Target, endoribonuclease VapD from Nostocales (the chain may be a single domain of it): MYAISFDMDIESLKQSYGDPYNNAYGEIKKVLSSHGFTRQQGSVYFGNESVNAVTCVLAVQDLSRRLPWFPVSVRDIRMLRIEENNDLLPAVQANLPNP
Starting design, a nanobody of 116 residues: EVKLVESGGGLVQPGGSLRLSCAASGSIISDLEAGWYRQTPGKQRDLVADIDITGKILYGDSVKGRFTISRDNTKNTVYLQMNSLKPEDTAVYYCYGFLRGRGLYWGQGTQVTVSS

Predicted structure:
Amino acid sequence: MYAISFDMDIESLKQSYGDPYNNAYGEIKKVLSSHGFTRQQGSVYFGNESVNAVTCVLAVQDLSRRLPWFPVSVRDIRMLRIEENNDLLPAVQANLPNP
Amino acid sequence: EVKLVESGGGLVQPGGSLRLSCAASGSIISDLEAGWYRQTPGKQRDLVADIDITGKILYGDSVKGRFTISRDNTKNTVYLQMNSLKPEDTAVYYCYGFLRGRGLYWGQGTQVTVSS
Repeated sequence: MYAISFDMDIESLKQSYGDPYNNAYGEIKKVLSSHGFTRQQGSVYFGNESVNAVTCVLAVQDLSRRLPWFPVSVRDIRMLRIEENNDLLPAVQANLPNP
Repeated sequence: EVKLVESGGGLVQPGGSLRLSCAASGSIISDLEAGWYRQTPGKQRDLVADIDITGKILYGDSVKGRFTISRDNTKNTVYLQMNSLKPEDTAVYYCYGFLRGRGLYWGQGTQVTVSS
């Protein structure tokens, strides 16, 4: 499974996109969703079963092409190849002694 | 620089078989996520087959069970064995490779035509 994780420079985003700068994340979501990505948390997007390294590269290139403010505002963006995705909520909730 | 050179395309009758080859230079093939896309005129490229650096394989739904991707590290080559070919498999087939830290590379494409 592949994921895309990114970090925006908020000052650059305010200057190039404008206010409210949070609307920019909605535009990013629309582009990534069209390439088979779903937002997991914040700026972390998971690819579906059909996503490969090509999909990730093309999606990022499409962000740059469709969103002129994206290249000047993105601080970091990464493709992550994920072997396992494990839910740790049970570990957080395991705080009561068992009899 | 990574270079990818396809070969093995051509004209084949329905039900026939072809084997495409993608020879890599500038990187060892096991360091690449490699595979094949195909494109028909007026359409976007469709995934045919992908093999990642761990050897995990992914096929497009329309070719699953008929096509087989493989990697030969001795020849630095990725193969696509295409069996039970149908007219809808007619396309230009592009080899690709993704190299960590470098990006995505494409071959020149090879025409496959399935027609009687």

Residues in both chains are numbered sequentially along the sequences shown, so the nanobody numbers do not follow an antibody numbering scheme. The structures and binding effects described here are all computed, and none has been measured.

The site on VapD combines a greasy patch with a polar rim. A53, V54, T55 and V57 lie in a helix, with Y2, M79 and R81 on neighbouring strands. Around them, loops supply E49, S50, N52 and E83. The patch offers methyl groups and other nonpolar surface, while the rim offers hydrogen-bonding groups, one positive charge at R81 and negative charges at E49 and E83.

In the starting model, the nanobody meets this site with all three CDRs. In CDR1, E33 hydrogen-bonds to the target's Y2 and to the backbone of A53. In CDR2, D50 lies against N52, I53 against R81 and L58 against S50. CDR3 covers the greasy patch: Y96 hydrogen-bonds to N52 and rests on V54, F98 sits among A53, V57 and M79, and L104 touches V54 and V57. Two framework residues, Y37 and W106, also rest on V54. The starting design is the first reference, and each design below is compared with the reference of the moment.

The first design carries a single CDR2 mutation, L58Q, and is predicted to bind more weakly than the reference. In the reference, L58 lies against the target's S50. The model does not place Q58 reliably, so its contacts are unknown rather than known to be absent. A polar glutamine should be compatible with the polar loop around S50 and N52, so the contacts do not explain the drop. L58 stays.

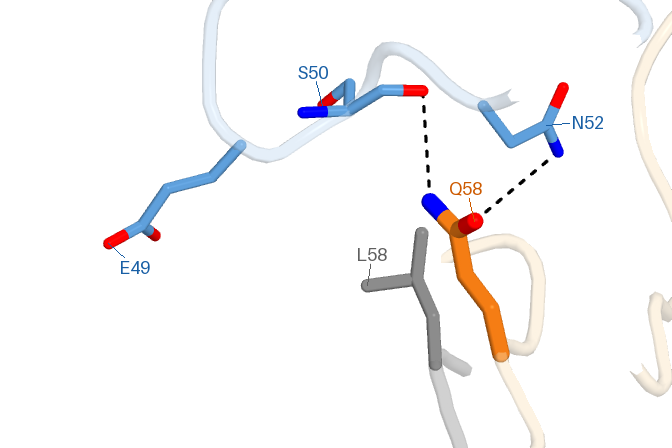
L58Q in close-up, with the old side chain in gray, the new one in orange and the target's E49, S50 and N52 in blue. In every panel, a dashed line is a polar contact in that particular model; a bond that most other predictions lack is treated as absent in the text.

The next design combines three CDR2 mutations, D52T, T54D and L58Q, and the modelled interface deteriorates. D52 and T54 both make only marginal contact with the target's R81 in the reference, while L58 lies against S50. None of the three new side chains has a dependable position in the model. Moving the acid from position 52 to position 54 keeps a negative charge in the neighbourhood of R81, so charge alone offers no clear reason for the loss. The reference is unchanged.

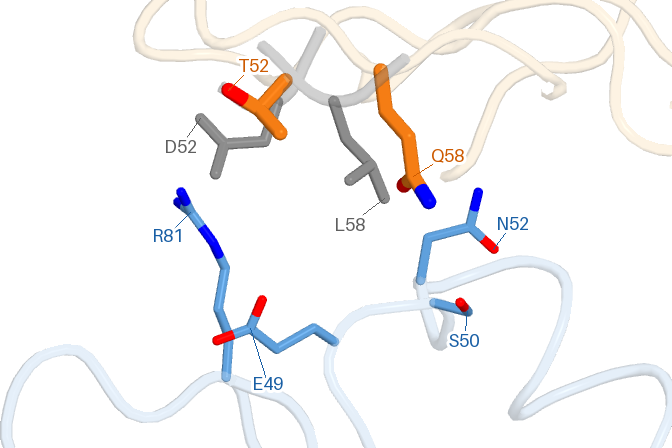
Close-up of L58Q and D52T, drawn with the target's E49, S50, N52 and R81.

I57T and L58Q in CDR2 are then joined by L99V in CDR3, and this design is less likely to bind, by the model. I57 and L99 have no lasting contact with the target in the reference, which leaves L58, against S50, as the only one of the three at the interface. The replacements are all placed without confidence. L58Q is also predicted to be unfavorable alone in this same reference, so it may contribute here, but the share of each mutation cannot be separated. All three original residues remain.

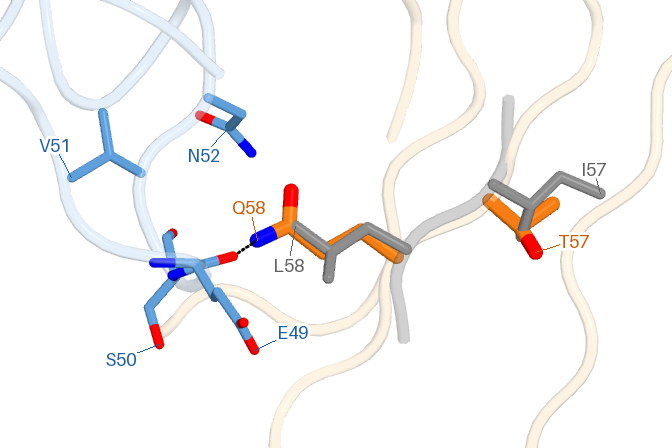
Close-up of L58Q and I57T beside the target's E49, S50, V51 and N52.

D31I in CDR1 is combined with D52T and T54D in CDR2, and predicted affinity increases by a large margin. Where D52 and T54 only graze the target's R81, T52 now hydrogen-bonds to it and lies against it, and D54 forms a salt bridge with it. The opposite charges of D54 and R81 plausibly account for part of the gain, even though D54 also sits near the like-charged E83 and I53 gives up its contact with R81. I31, like D31 before it, has no steady contact with the target. The three mutations arrive together, so none can be credited alone; D52T and T54D are also present in the unfavorable design that has L58Q in place of D31I. The new reference carries D31I, D52T and T54D.

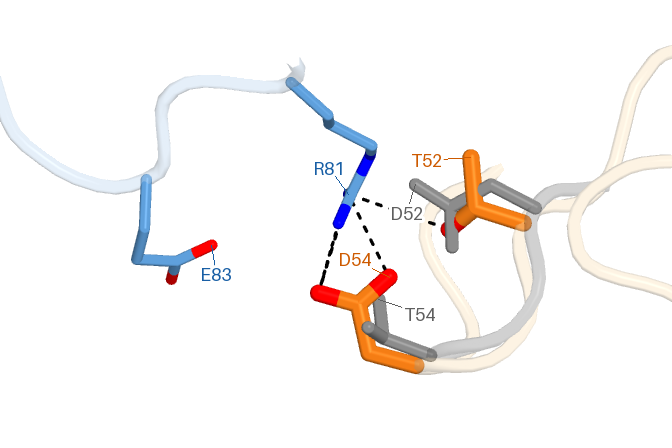
Close-up of T54D and D52T with the target's R81 and E83.

E33V changes one residue in CDR1 and is predicted to diminish binding severely. E33 holds the edge of the site, hydrogen-bonding to the target's Y2 and to the backbone of A53 while resting on both residues. V33 has no reliable placement. The likely reason is polarity: a valine side chain cannot form either hydrogen bond, whatever position it takes. E33 is kept.

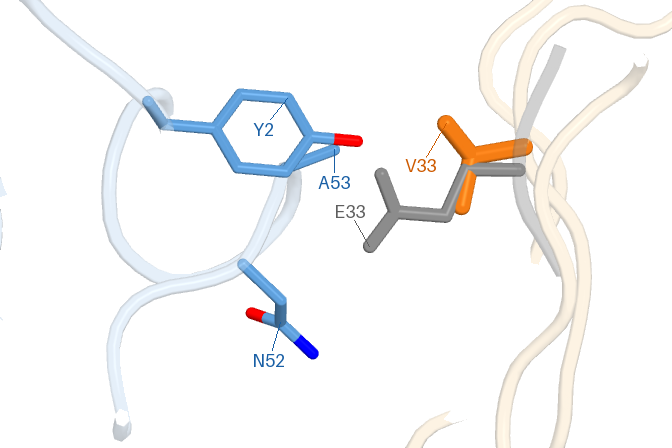
Close-up of E33V next to the target's Y2, N52 and A53.

Three CDR3 mutations come next, Y96A, F98L and L104P, and the modelled interface deteriorates greatly. In the reference, Y96 hydrogen-bonds to N52 and rests on V54, F98 fills the space among A53, V57 and M79, and L104 covers V54 and V57. The model is unsure of all three replacements. Together they remove two aromatic rings from the centre of the interface, which probably leaves the greasy patch less well covered, though the design does not show which change costs most. The reference stands.

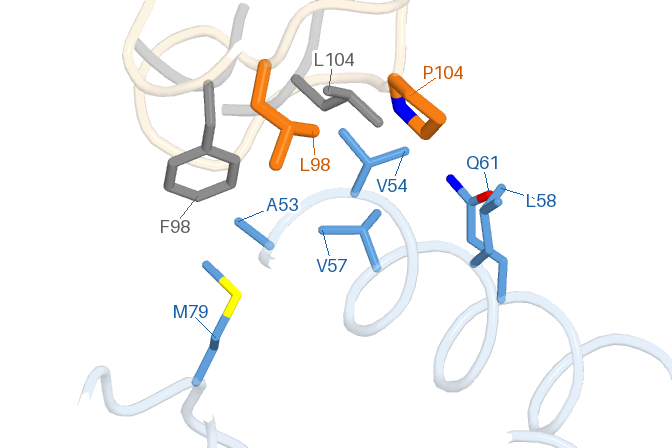
Close-up of F98L and L104P with the target's A53, V54, V57, L58, Q61 and M79.

With D50E and D54H in CDR2 and Y96T in CDR3, the design is predicted to bind far more weakly. D50 hydrogen-bonds to the target's N52 in the reference, D54 pairs with R81, and Y96 serves both N52 and V54. The new side chains cannot be located with any certainty. Exchanging D54 for histidine gives up a firmly negative partner for R81, and threonine offers much less surface than tyrosine; either could contribute, but neither is isolated. All three residues revert.

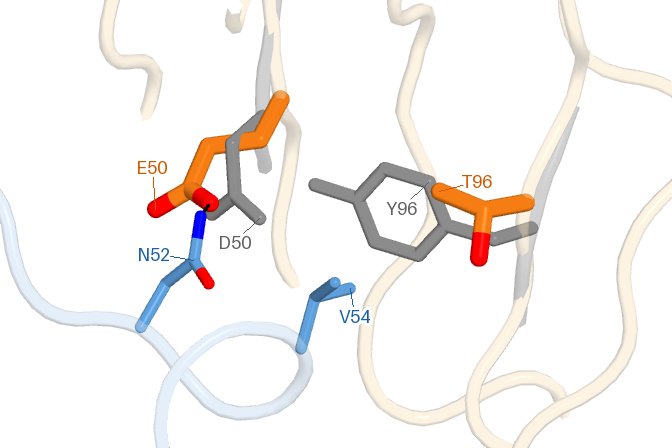
Close-up of D50E and Y96T, shown with the target's N52 and V54.

D54T, L58I and L104F together form the following design, whose predicted affinity decreases steeply. The reference has D54 in its salt bridge with R81, L58 against S50, and L104 on V54 and V57. None of the substitutes settles into a trustworthy position. Threonine has no charge to offer R81, which is a plausible part of the loss. The larger ring at position 104 may also fit poorly, but the combination cannot test that. The reference does not change.

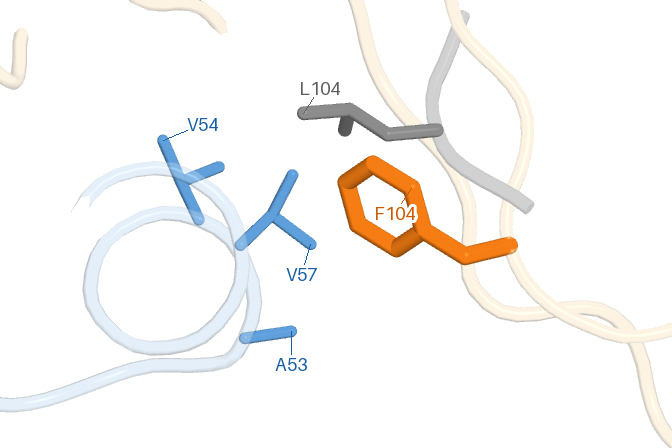
Close-up of L104F against the target's A53, V54 and V57.

The next combination is T52L and D54T in CDR2 with F98S in CDR3, and it is much less likely to bind, by the model. T52 and D54 both engage the target's R81 in the reference, one through a hydrogen bond and the other through a salt bridge, while F98 sits on A53, V57 and M79. The replacements have no dependable poses. Leucine and threonine cannot restore the lost charge, and serine is small and polar where the target is greasy, so weakening at both ends of the interface is a reasonable inference. The individual costs remain unknown, and the reference is retained.

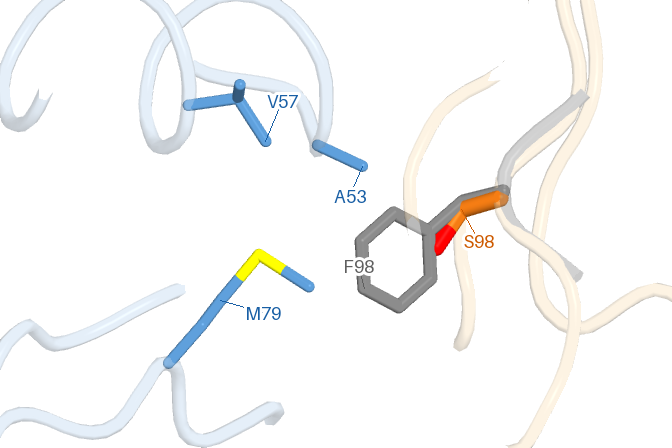
Close-up of F98S, laid onto the earlier design's pose, with the target's A53, V57 and M79.

D50Q, F98I and L104A are introduced together, and the modelled interface is again far poorer. D50 hydrogen-bonds to the target's N52 in the reference, and F98 and L104 cover neighbouring parts of the helix, meeting at V57. The model gives no firm position for Q50, I98 or A104. Isoleucine and alanine are both nonpolar, so greasiness is not what is missing; the loss of the aromatic ring and of side-chain bulk is the likelier cause. No one mutation can be singled out, and none is carried forward.

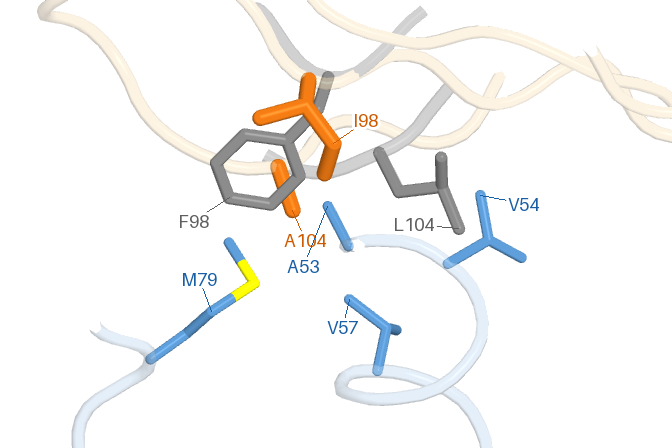
Close-up of F98I and L104A near the target's A53, V54, V57 and M79.

Y96W, a single CDR3 mutation, is predicted to bind more tightly than the reference. Y96 hydrogen-bonds to the target's N52 and rests on V54; W96 gives up the hydrogen bond but lies against both residues. Elsewhere, T52 loses its hydrogen bond to R81. The gain therefore comes despite two fewer hydrogen bonds, and the larger aromatic surface of tryptophan over N52 and V54 is the probable reason. The reference now carries D31I, D52T, T54D and Y96W.

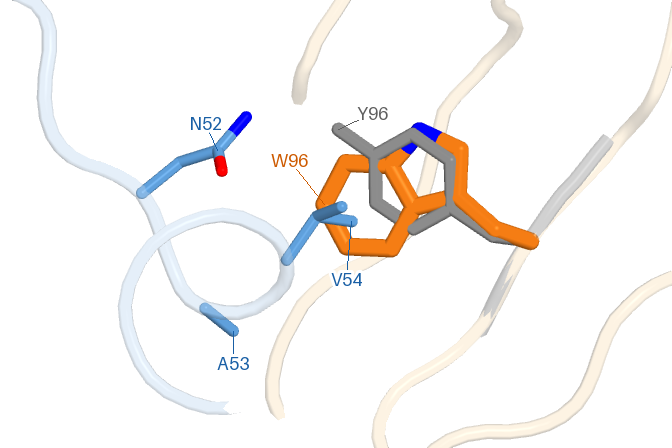
Close-up of Y96W with the target's N52, A53 and V54.

E33D shortens the CDR1 acid while keeping its charge, and predicted affinity decreases. E33 reaches both Y2 and the backbone of A53. D33 keeps its hydrogen bond to Y2 and gains a salt bridge with R81, but its contacts with A53 disappear, as does the salt bridge between D54 and R81. L32 moves against R81, D50 against N52 and L58 against S50, yet these additions do not offset the change in the prediction. Aspartate's shorter side chain is the likely problem, since the charge itself is preserved. E33 stays in place.

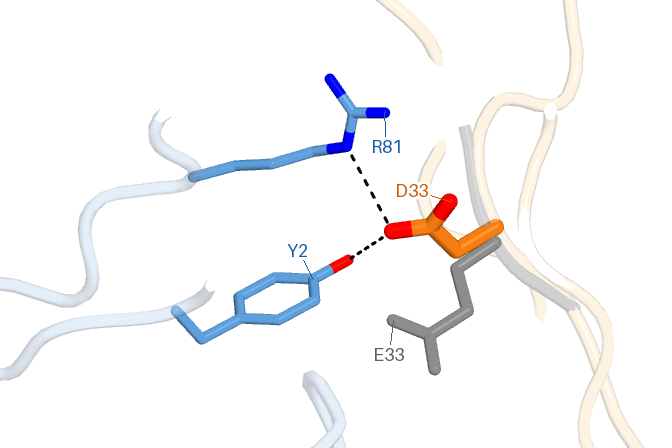
Close-up of E33D, with the old binder laid onto the new pose, beside the target's Y2 and R81.

E33V is now combined with two CDR3 mutations, W96L and F98L, and the design is predicted to bind much more weakly. The reference uses E33 for hydrogen bonds to Y2 and the A53 backbone, W96 to cover N52 and V54, and F98 to fill the space among A53, V57 and M79. The positions of all three replacements are uncertain. The loss of a hydrogen-bonding acid and two aromatic rings gives a plausible explanation, and E33V is also strongly unfavorable alone in the earlier reference. What the two leucines add cannot be told. The reference holds.

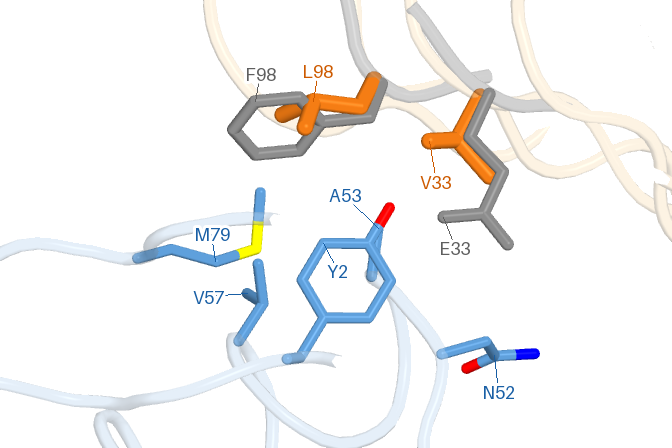
Close-up of E33V and F98L, laid onto the earlier design's pose, with the target's Y2, N52, A53, V57 and M79.

F98M tests one CDR3 position by itself, and the modelled interface deteriorates sharply. F98 touches the target's A53, V57 and M79. M98 is placed with enough certainty to compare: it still lies against A53 and M79 but no longer against V57. Methionine is nonpolar and of similar bulk, so the missing aromatic ring is the best available explanation, although one lost contact seems modest beside so large a predicted effect. F98 remains.

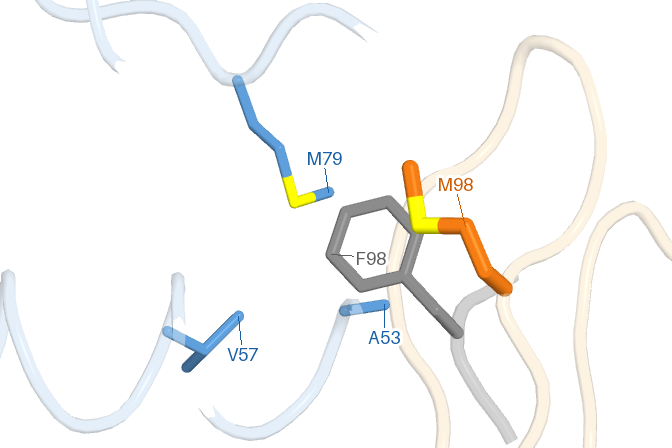
Close-up of F98M among the target's A53, V57 and M79.

The next design joins E33F in CDR1 to F98W and L104N in CDR3, and its predicted affinity falls heavily. The original residues provide the acid facing Y2 and A53, the ring among A53, V57 and M79, and the greasy side chain on V54 and V57. None of the new side chains is confidently positioned. Phenylalanine cannot replace the hydrogen bonds of E33, and asparagine puts a polar group where L104 faces valines; both are likely handicaps. Whether tryptophan at position 98 is harmful in itself stays open. All three mutations are dropped.

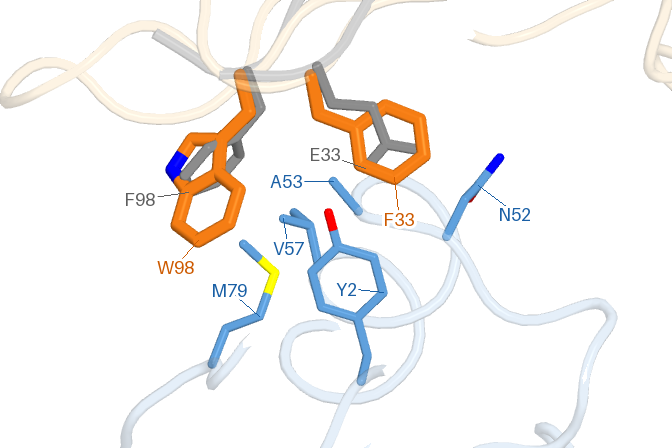
Close-up of E33F and F98W, laid onto the earlier design's pose, with the target's Y2, N52, A53, V57 and M79.

T52P, in CDR2, is less likely to bind than the reference, by the model. Since the arrival of W96, T52 has only a marginal contact with the target's R81, and P52 has the same marginal contact. Proline lacks the hydroxyl group that lets threonine hydrogen-bond, but that bond is already absent from this reference. The contacts therefore leave the decrease unexplained, and T52 is kept.

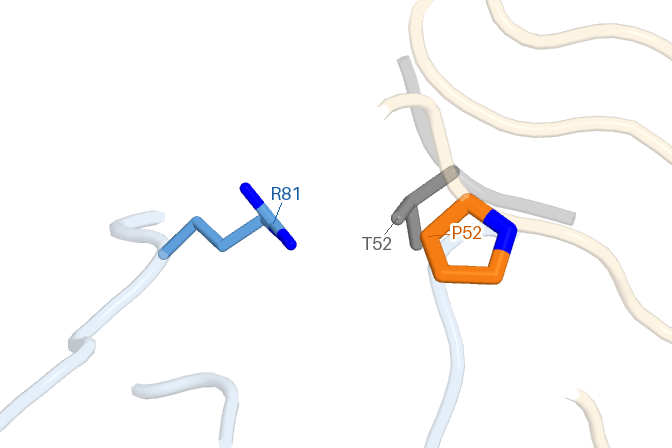
Close-up of T52P facing the target's R81.

W96A cuts the CDR3 side chain down to a methyl group and is predicted to diminish binding. W96 lies against the target's N52 and V54, whereas A96 makes only slight contact with V54. D50 moves against N52, but that does not make up for the change in the prediction. The loss of a large aromatic surface is the natural inference, in line with the predicted benefit of replacing tyrosine with tryptophan here. W96 is retained.

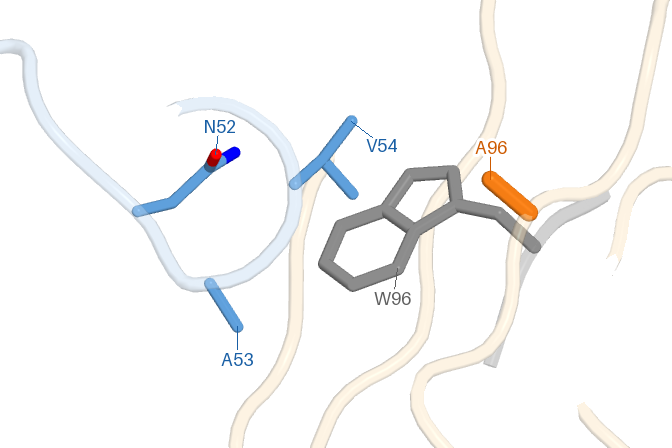
Close-up of W96A with the target's N52, A53 and V54.

L58Q returns as a single CDR2 mutation, now in a reference with D31I, D52T, T54D and Y96W, and it is predicted to boost binding. In this reference L58 has no steady contact with the target. Q58 hydrogen-bonds to the backbone of S50 and lies against that residue, while W96 adds a contact with A53. A polar side chain plausibly suits this polar loop better than leucine does. The same mutation is predicted to be unfavorable in the starting design, so its value depends on its surroundings, though the contacts do not show which of the other changes matters. Q58 joins the reference.

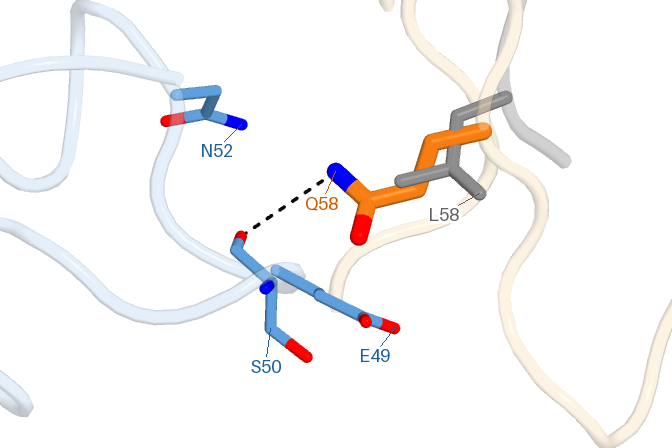
Close-up of L58Q with the target's E49, S50 and N52.

The overall best design thus carries D31I, D52T, T54D, L58Q and Y96W, and is predicted to bind far more tightly than the starting design. Its modelled interface is only moderately certain.

Final design: EVKLVESGGGLVQPGGSLRLSCAASGSIISILEAGWYRQTPGKQRDLVADITIDGKIQYGDSVKGRFTISRDNTKNTVYLQMNSLKPEDTAVYYCWGFLRGRGLYWGQGTQVTVSS

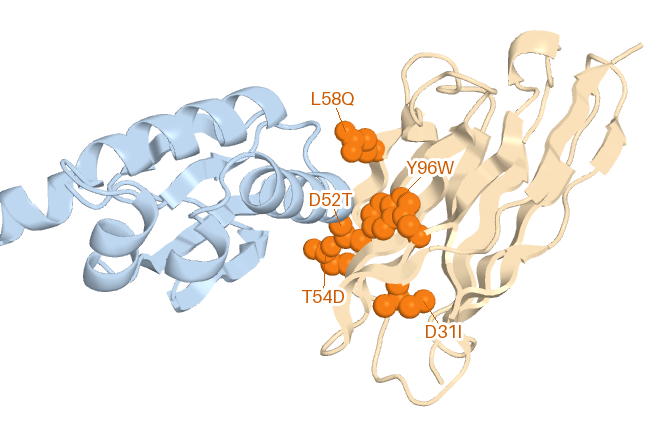
The whole final complex, with the target in pale blue, the binder in pale orange and the side chains that differ from the start as orange spheres.

The predictions favor a binder that covers VapD's helix with greasy and aromatic side chains and meets the rim with well-placed polar ones. At position 33 they favor glutamate, which reaches both Y2 and the backbone of A53. Valine is strongly unfavorable there, and even aspartate, which keeps the charge, is predicted to be worse.

Over the helix, position 98 calls for phenylalanine among A53, V57 and M79. Methionine alone is predicted to be very costly; leucine, isoleucine, serine and tryptophan appear only in unfavorable combinations, so their own effects are uncertain. Position 96 favors a broad aromatic side chain against N52 and V54, with tryptophan ahead of tyrosine and alanine worse than tryptophan. Leucine at position 104 fits the valines of the helix, and every design that replaces it is predicted to be much worse, but always alongside other changes.

Near R81, the best design pairs an acid at position 54 with threonine at position 52. The acid suits the target's positive charge, but its benefit is never isolated, and nearby E83 is a reason for care in adding more negative charge. Proline at position 52 is predicted to be unfavorable for reasons the contacts do not show. D50, which hydrogen-bonds to N52, is best left alone for now, since its replacements occur only in unfavorable combinations. At position 58, glutamine suits the S50 loop in the final setting but not in the starting one, so it is worth retesting whenever its neighbours change.

The main things to avoid are losing the acid at position 33, trimming the aromatic side chains at 96 and 98, and changing several contact residues at once, which also hides the cause of any loss.